The target was a 3'(2'),5'-bisphosphate nucleotidase of the CysQ family from Pseudomonadota, possibly a single domain of the protein. Its binding site spread across several beta strands and their neighbouring loops and helices.

Target sequence: AAPWAERREWLRFWLIYPLDGTREFVDGFDDFTVNVALVEEGRPVLGVVHAPASGLSWAGLVGEGAWRWQGSEREAIHVAPRWPPRILASRAHLDAATREWMAAIPGTRLERCGSSVKFCRIAEGLADLYPRFSPTCEWDTAAGQAVLEAAGGAVLAAETLEPLRCQQGEDLLNGHFIACASPKWRERLASVRVERFGLSGNRW

The starting design was an 83-residue minibinder that met this site with two helices, a loop and a strand.

Starting sequence: MTKEEIEEKFKELKELFEGLKEEADKALKIYNEKKISKEEFIELMVEISKKFSEAYQSAKEFKFKLTEEESEKDKVIIIDANK

The two are predicted to dock like this:
């Protein structure tokens, strides 16, 4: 891979991750994925998420639309925000900070799901939130973020509630994030307060 | 498999992924030049992504032999799209 000194100057780049969900693959679940993203000025603008085991694909071109494929069958997809939200969490990892944050929202329903399919399920209107207060990398999130944003949702940095950005550092690490079915929930999400979240995510 | 056979297969996979990157760059170029619609562009990108998946799955046994040495970072492909 090109050195960070060069990569930090790129206006656009492809970010390709051909197997997300190694644990799901090994354990025989169907939700491991291939992720292809175009990142422009730090923002994912195009994403494709393909789940080889099911044959499903999702794609988003931010500002233009999002779609789901089953074989050759294509359909437009959109978020379907509901409150209290249907929450997705990683099958392999759900940290204590995330648990406490979710517990502060009454009436929620939790479902476990692997890989970047979580973004796509929100984009289809089948779920509403995916909070992640543990490490991820830009390659884990960029394609799903483009799909979800193209479908009307958002992926927000947990600390600022601004869109999560790529091209932030040499190691491609993300901060914590909340993927959601509606960017209109920013104030509502900001009002969810727990002591641990404040200590781990917000200094101010 | 011999060490030479493993190295040759790895080279073939790298060349395949480079070819798919070139297809993606070409699709982006003709979309930006307004030579195809957004629907045609997205269809091309979905097909390219499926080819990435197919290439990866066809090399599963080869990749599995290397998985213990390969980090998540080693599997990520990051390519300048302005060239």
């Amino acid at each position: 891979a090109a050195p960070w000194a060069e990569r930090r100057e790129w206006l656009r780049f492809w970010l390709i991750y051909p197997l997300d969900g190694t644990r799901e693959f090994v354990d025989g679940f169907d939700d491991f994925t291939v992720n292809v993203a175009l990142v422009e000025e730090g923002r994912p603008v195009l994403g494709v998420v393909h789940a080889p085991a099911s044959g499903l694909s999702w794609a988003g071109l931010v500002g233009e639309g999002a779609w789901r494929w089953q074989g050759s069958e294509r359909e437009a997809i959109h978020v379907a925000p509901r409150w209290p939200p249907r929450i997705l969490a990683s099958r392999a990892h759900l940290d204590a900070a995330t648990r406490e944050w979710m517990a502060a929202i009454p009436g929620t329903r939790l479902e476990r799901c692997g890989s970047s399919v979580k973004f796509c399920r929100i984009a289809e209107g089948l779920a509403d939130l995916y909070p992640r207060f543990s490490p991820t990398c830009e390659w884990d999130t960029a394609a799903g973020q483009a799909v979800l944003e193209a479908a009307g949702g958002a992926v927000l940095a947990a600390e600022t509630l601004e869109p999560l950005r790529c091209q932030q550092g040499e190691d491609l690490l993300n901060g914590h994030f909340i993927a959601c079915a509606s960017p209109k929930w920013r104030e509502r999400l900001a009002s969810v307060r727990v002591e641990r979240f404040g200590l781990s995510g917000n200094r101010w | 498999m011999t060490k030479e056979e493993i190295e040759e297969k790895f080279k073939e996979l790298k060349e395949l992924f480079e070819g798919l990157k070139e297809e993606a760059d070409k699709a982006l170029k003709i979309y930006n030049e307004k030579k195809i619609s957004k629907e045609e562009f997205i269809e091309l990108m979905v097909e390219i992504s499926k080819k990435f998946s197919e290439a990866y799955q066809s090399a599963k046994e080869f990749k599995f032999k290397l998985t213990e040495e390969e980090s998540e970072k080693d599997k990520v492909i990051i390519i300048d799209a302005n060239k």

Every structure and binding effect described here was computed, not measured. Each step edited the working design, meaning the best one found so far.

## Step 1: Position 75

Lys75→Leu, in the binder's loop, was expected to leave the strength of the complex about unchanged. The lysine had rested against target Tyr17 and hydrogen-bonded to Thr22, whereas leucine only grazed that area. Binder Asp74 replaced Glu72 as the hydrogen-bond partner of target Tyr17, which may have compensated. The edit was not kept.

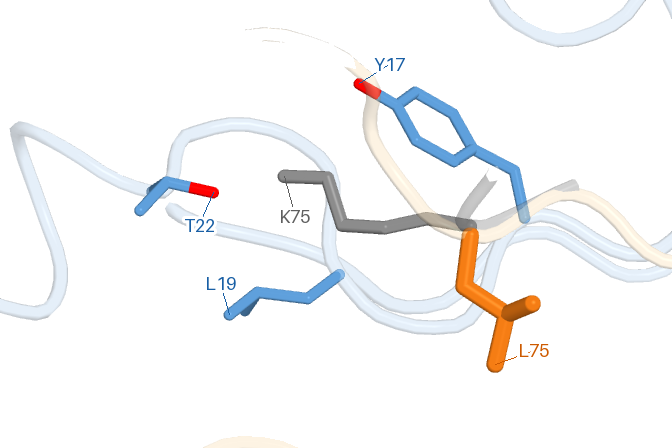
Lys75→Leu near target Tyr17, Leu19 and Thr22, with the old side chain in gray, the new one in orange and target residues in blue. Here and below, any dashes link polar atoms that lie close in one sampled model; the text goes by what most predictions agree on, which may be fewer bonds.

## Step 2: Position 49

Under Ser49→Asp, in the binder's second helix, the predicted interface became weaker. Aspartate kept serine's contacts with target Val36 and Val48, reached Val34 and hydrogen-bonded to the backbone of His50. Burying a charge among valines probably cost more than those additions returned, and serine stayed.

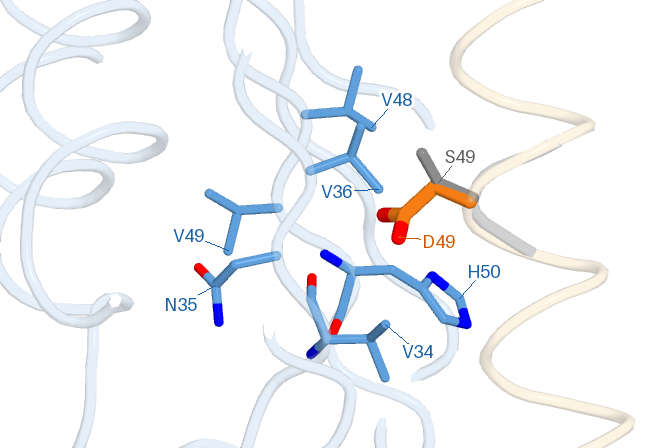
Ser49→Asp among target Val34, Val36, Val48 and His50.

## Step 3: Positions 28, 80 and 82

Against the working design, the variant with Leu28→Met, Asp80→Asn and Asn82→Leu lost on predicted affinity. In the first helix, methionine touched target Trp14 and Leu38 just as leucine had. Near the binder's tail, position 80 lost its hydrogen bond to target Trp10, and position 82 lost its bond to Arg12. Those losses may explain why the set was rejected, but no edit was isolated.

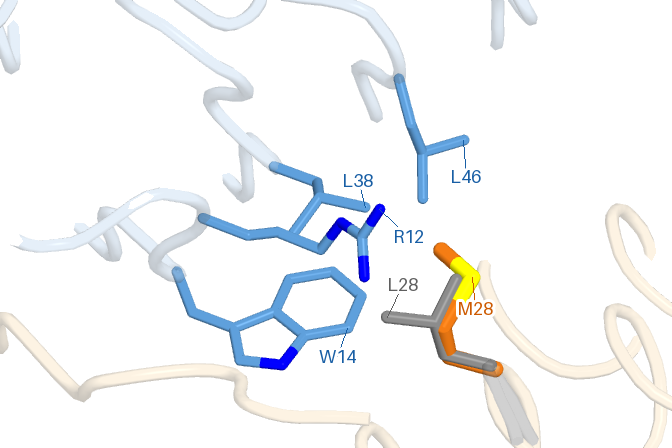
Leu28→Met beside target Trp14, Leu38 and Leu46.

## Step 4: Positions 43, 50 and 73

For Glu43→Trp, Lys50→Gln and Lys73→Leu together, computed binding fell below that of the working design. In the second helix, position 43 traded a salt bridge with target Arg74 for contact with Trp69, while Gln50 stayed against target His50 and added a hydrogen bond to Ser57. Loop position 73 had hardly touched the target to begin with. The missing salt bridge, along with hydrogen bonds lost elsewhere, may have outweighed the gains. None was kept.

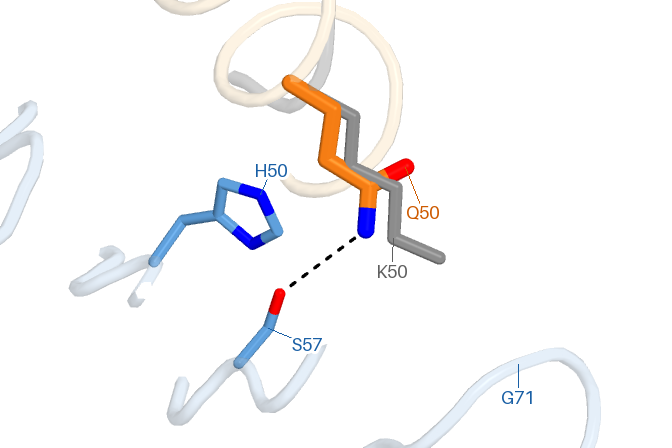
Lys50→Gln near target His50 and Ser57.

## Step 5: Position 79

Ile79→Phe, in the binder's strand, likely made it a much tighter binder. Both residues formed a backbone hydrogen bond with target Trp14, but phenylalanine also packed against that tryptophan. Its neighbours gained contacts too, Ile78 with target Trp10 and Ala81 with Trp14. A broad aromatic ring suits a tryptophan surface and probably seated the whole strand better. This became the working design.

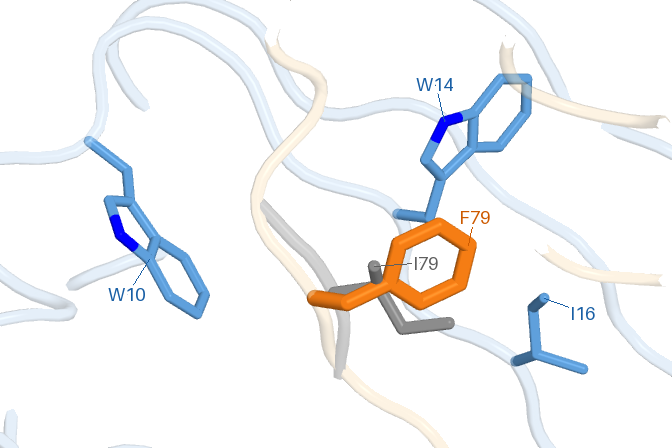
Ile79→Phe beside target Trp10, Trp14 and Ile16.

## Step 6: Positions 39, 46 and 76

With Glu39→Arg, Val46→Ile and Val76→Ala, the predicted strength of binding shrank. In the second helix, Arg39 brought a positive charge close to target Arg74, and binder Glu43 lost its salt bridge to that residue. Ile46 added contact with target Ser57, while Ala76, in the loop, no longer reached Tyr17. Repulsion and thinner loop packing were both plausible causes, and the set was dropped.

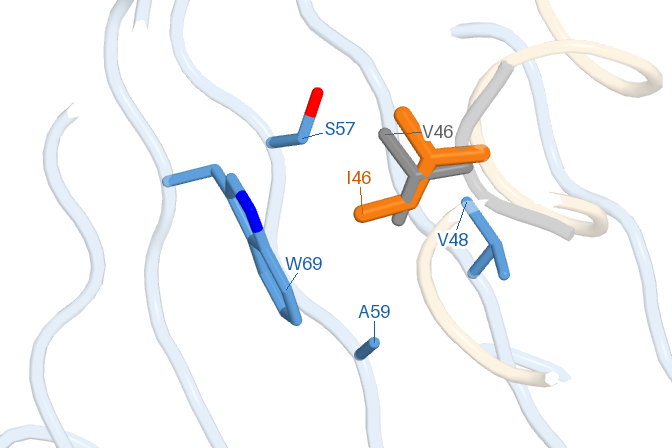
Val46→Ile among target Val48, Ser57, Ala59 and Trp69.

## Step 7: Position 25

Asp25→Gln, in the first helix, was expected to make little difference to the complex. Glutamine preserved the hydrogen bond to target Trp14, suggesting that this position needed a hydrogen-bond acceptor more than a charge. Aspartate was retained.

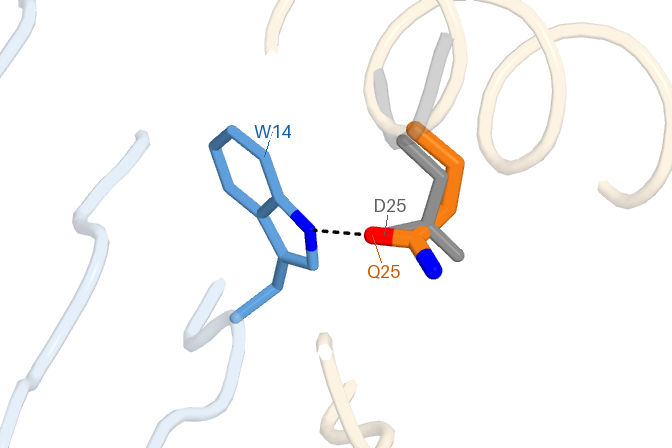
Asp25→Gln beside target Trp14.

## Step 8: Positions 41, 53 and 80

Under Phe41→Leu, Ser53→His and Asp80→Asn, the modelled interface weakened. In the second helix, the smaller Leu41 held target Leu46 but lost Leu61, and neighbouring Ile42 lost target Ala59 and Leu61. His53 added contact with target Pro52, and Asn80 still lay against Trp10. Reduced hydrophobic packing around Leu61 was a possible cause. The edits were discarded.

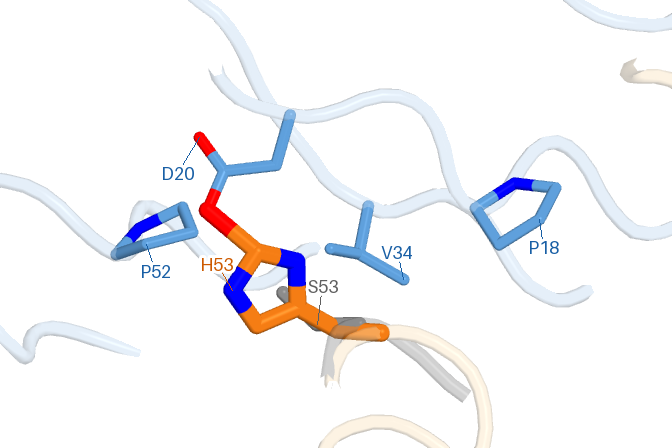
Ser53→His near target Pro18, Val34 and Pro52.

## Step 9: Positions 72, 79 and 80

The variant with Glu72→Lys, Phe79→Ile and Asp80→Lys lost heavily on predicted affinity. Restoring isoleucine removed the packing against target Trp14, undoing the gain of step 5, which probably explained much of the fall. The loop also lost hydrogen bonds to target Tyr17 and Thr22, while Lys80 still touched Trp10. The working design stood.

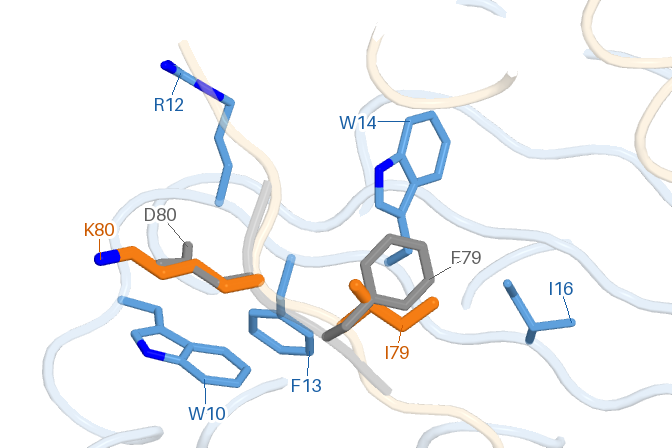
Phe79→Ile and Asp80→Lys along target Trp10, Arg12, Phe13, Trp14 and Ile16.

## Step 10: Position 80

For Asp80→Ser, in the binder's strand, computed binding was on a par with the working design. Aspartate's hydrogen bond to target Trp10 was already absent from that design, and serine maintained the remaining contact. The charge seemed dispensable, though the edit was not adopted.

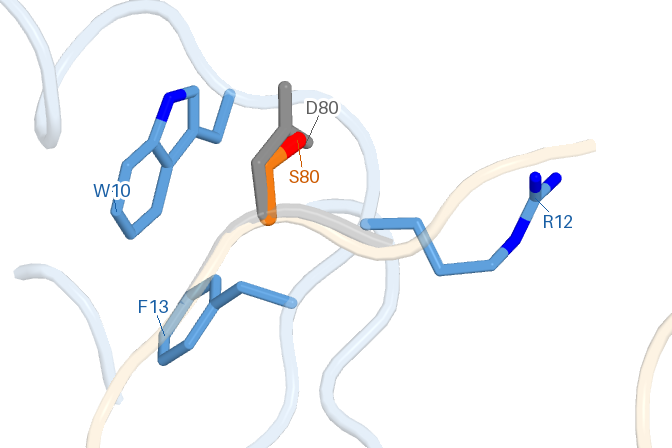
Asp80→Ser near target Trp10, Arg12 and Phe13.

## Step 11: Position 75

Lys75→Met likely left the binder neither tighter nor looser. Methionine gave up target Tyr17 and Thr22 and settled against Pro18, while binder Asp74 again took over the bond to Tyr17. As in step 1, the loop appeared able to rearrange without much penalty. Lysine stayed.

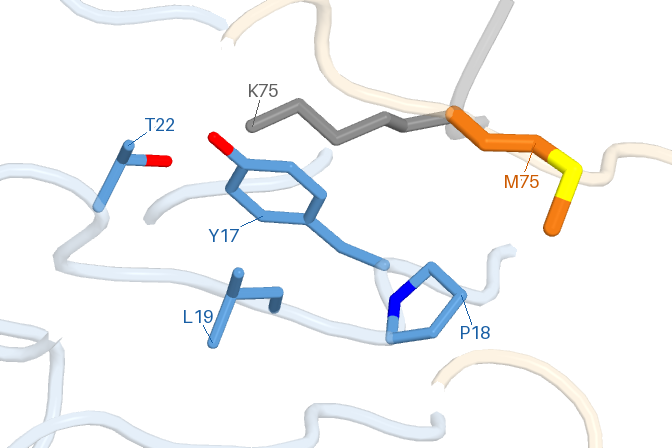
Lys75→Met near target Tyr17, Pro18, Leu19 and Thr22.

## Step 12: Position 52

With Phe52→Ala, in the second helix, predicted binding strength dropped sharply. The ring had lain against target Ile16, whereas alanine merely brushed Pro18 and Val34, and binder Ser49 also lost contact with target Val36. Removing so much side chain probably left a hollow over the hydrophobic sheet. Phenylalanine was retained.

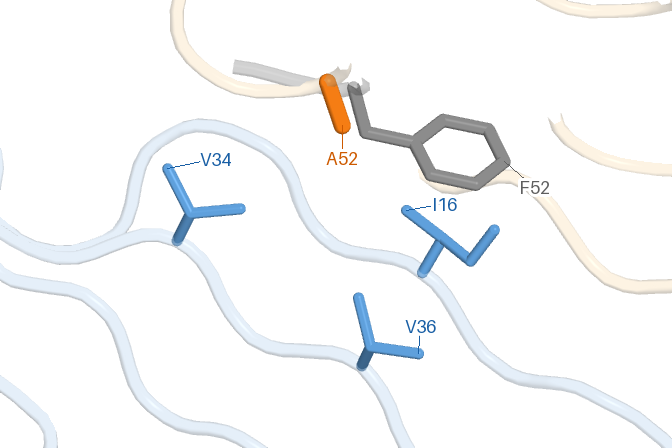
Phe52→Ala beside target Ile16, Val34 and Val36.

## Step 13: Positions 28, 39 and 79

Leu28→Ser, Glu39→Gln and Phe79→Met were together expected to weaken the complex greatly. The small, polar Ser28 lost target Leu38, while Gln39 gained a hydrogen bond to Arg74. Met79 kept both the backbone bond and the packing with target Trp14, though a flexible chain may have been a poor substitute for a ring. The contacts did not settle which edit mattered most, and none was kept.

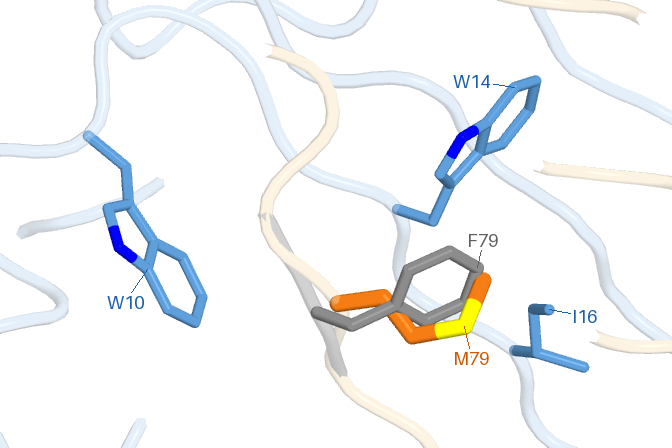
Phe79→Met beside target Trp10, Trp14 and Ile16.

## Step 14: Positions 25, 45 and 49

Under Asp25→Asn, Met45→Ile and Ser49→Ala, the predicted interface held about the same strength. Asn25 kept the hydrogen bond to target Trp14. In the second helix, Ile45 added target Val36 and Val48 to its contacts with Trp14 and Leu46, while Ala49 lost Val48. The loop also lost hydrogen bonds, so gains and losses may have cancelled. The working design was unchanged.

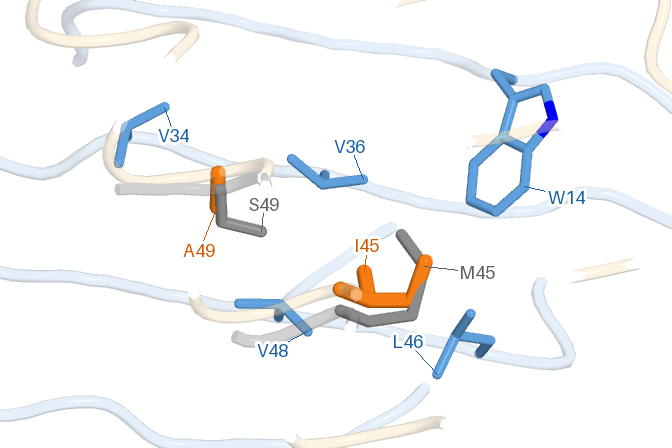
Met45→Ile and Ser49→Ala against target Trp14, Val36, Leu46 and Val48.

## Step 15: Positions 72, 75 and 78

Against the working design, the variant with Glu72→Val, Lys75→Arg and Ile78→Ser lost on predicted affinity. In the loop, Val72 only packed against target Tyr17, and Arg75 bonded to Tyr17 in place of Thr22. In the strand, Ile78 had nestled among target Arg7, Trp10, Phe13 and Leu15, a largely hydrophobic recess that serine scarcely reached. Emptying it was a plausible cause, and the set was rejected.

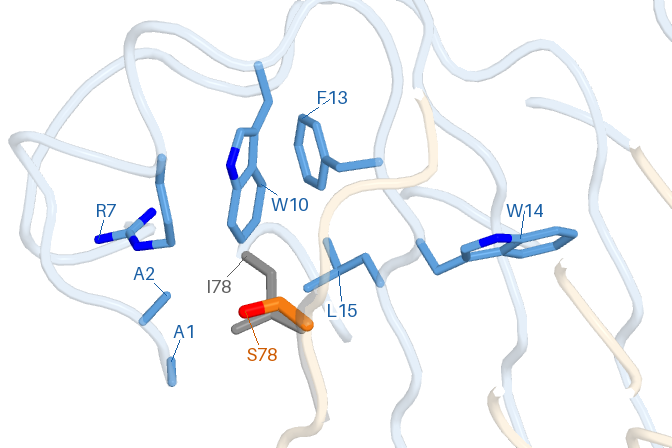
Ile78→Ser near target Arg7, Trp10, Phe13 and Leu15.

## Step 16: Positions 24, 39 and 60

For Ala24→Leu, Glu39→Asn and Lys60→Arg, computed binding showed a gain over the working design. In the first helix, alanine had touched only target Trp14, while leucine extended to Ile16 and Val36. In the second, Asn39 hydrogen-bonded to target Arg74, and Arg60 lay against Phe25, which lysine had only skimmed. Binder Glu43 also gained a hydrogen bond to target Trp69. Fuller coverage of the site probably helped, though no single edit could be credited. All three entered the working design.

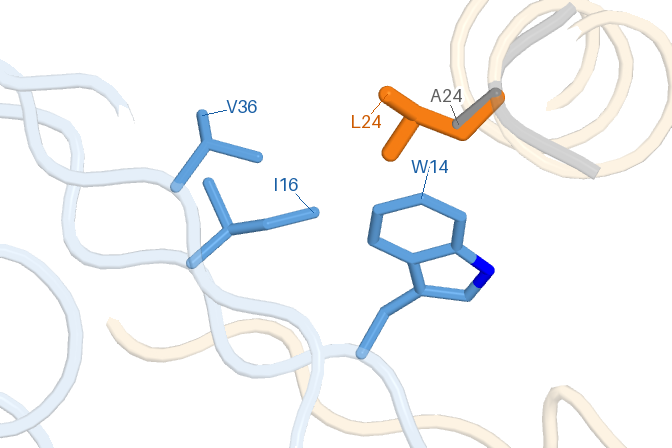
Ala24→Leu beside target Trp14, Ile16 and Val36.

## Step 17: Positions 25, 49 and 80

Asp25→Asn, Ser49→Ala and Asp80→Pro likely left the binder about as tight as before. Asn25 still bonded to target Trp14, Ala49 touched Val48, and Pro80 rested on Trp10. Each preserved its predecessor's contact, consistent with the tolerance seen earlier at these positions. They were not carried forward.

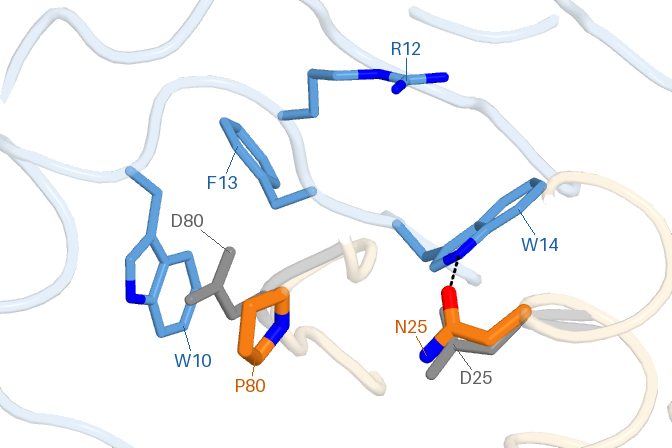
Asp80→Pro and Asp25→Asn near target Trp10, Arg12, Phe13 and Trp14.

## Step 18: Position 38

With Lys38→Glu, in the second helix, the predicted strength of binding fell steeply. Lysine had formed a salt bridge with target Glu64, hydrogen-bonded to its backbone and packed against Leu61 and Trp67. Glutamate kept only the contact with Glu64, now setting one negative charge beside another. Turning attraction into repulsion probably drove the loss, and lysine stayed.

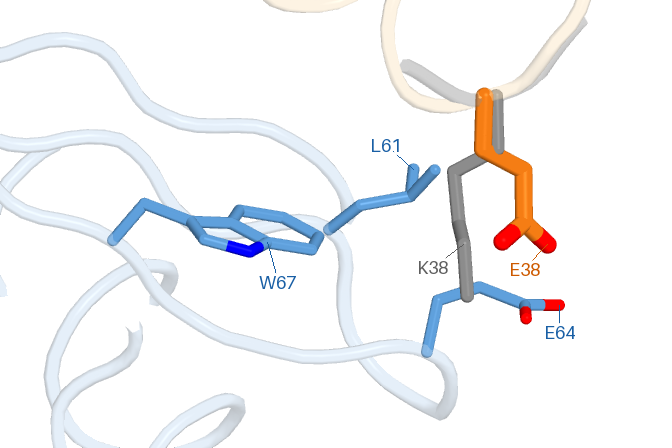
Lys38→Glu near target Leu61, Glu64 and Trp67.

## What the target wanted

The best design overall came from step 16 and carried Ala24→Leu, Glu39→Asn, Lys60→Arg and Ile79→Phe. It was predicted to bind far better than the starting design, with a confidently modelled interface.

Final sequence: MTKEEIEEKFKELKELFEGLKEELDKALKIYNEKKISKNEFIELMVEISKKFSEAYQSAREFKFKLTEEESEKDKVIIFDANK

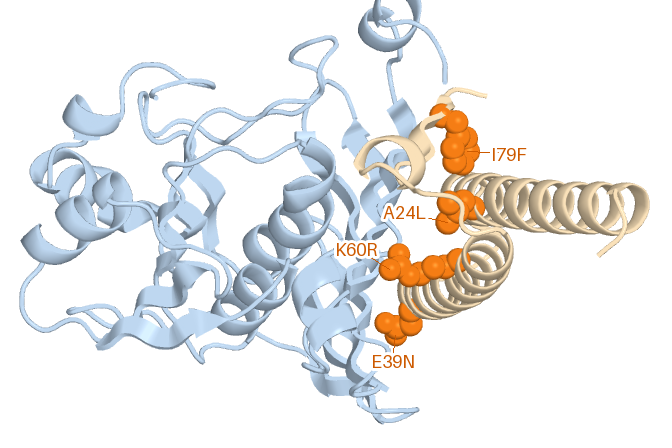
The final complex, with the target in pale blue, the binder in pale orange and side chains that differ from the start as orange spheres.

The predictions favored a binder strand paired through its backbone with target Arg12, Trp14 and Ile16, and hydrophobic side chains covering the adjoining sheet. Single edits gave the clearest evidence, for phenylalanine at binder position 79 against target Trp14, phenylalanine at 52 against Ile16, and lysine at 38 opposite Glu64.

Combined edits more tentatively supported bulky hydrophobic residues at binder positions 24, 28, 41 and 78, glutamate at 43 and asparagine at 39 facing target Arg74, and arginine at 60 against target Phe25. Binder positions 75 and 80 were permissive, 25 accepted different hydrogen-bond acceptors, and 49 suited a small, uncharged residue.

The predictions argued against shrinking the large hydrophobic side chains, burying an acid among the target's valines, and placing like charges beside target Glu64 or, less certainly, Arg74.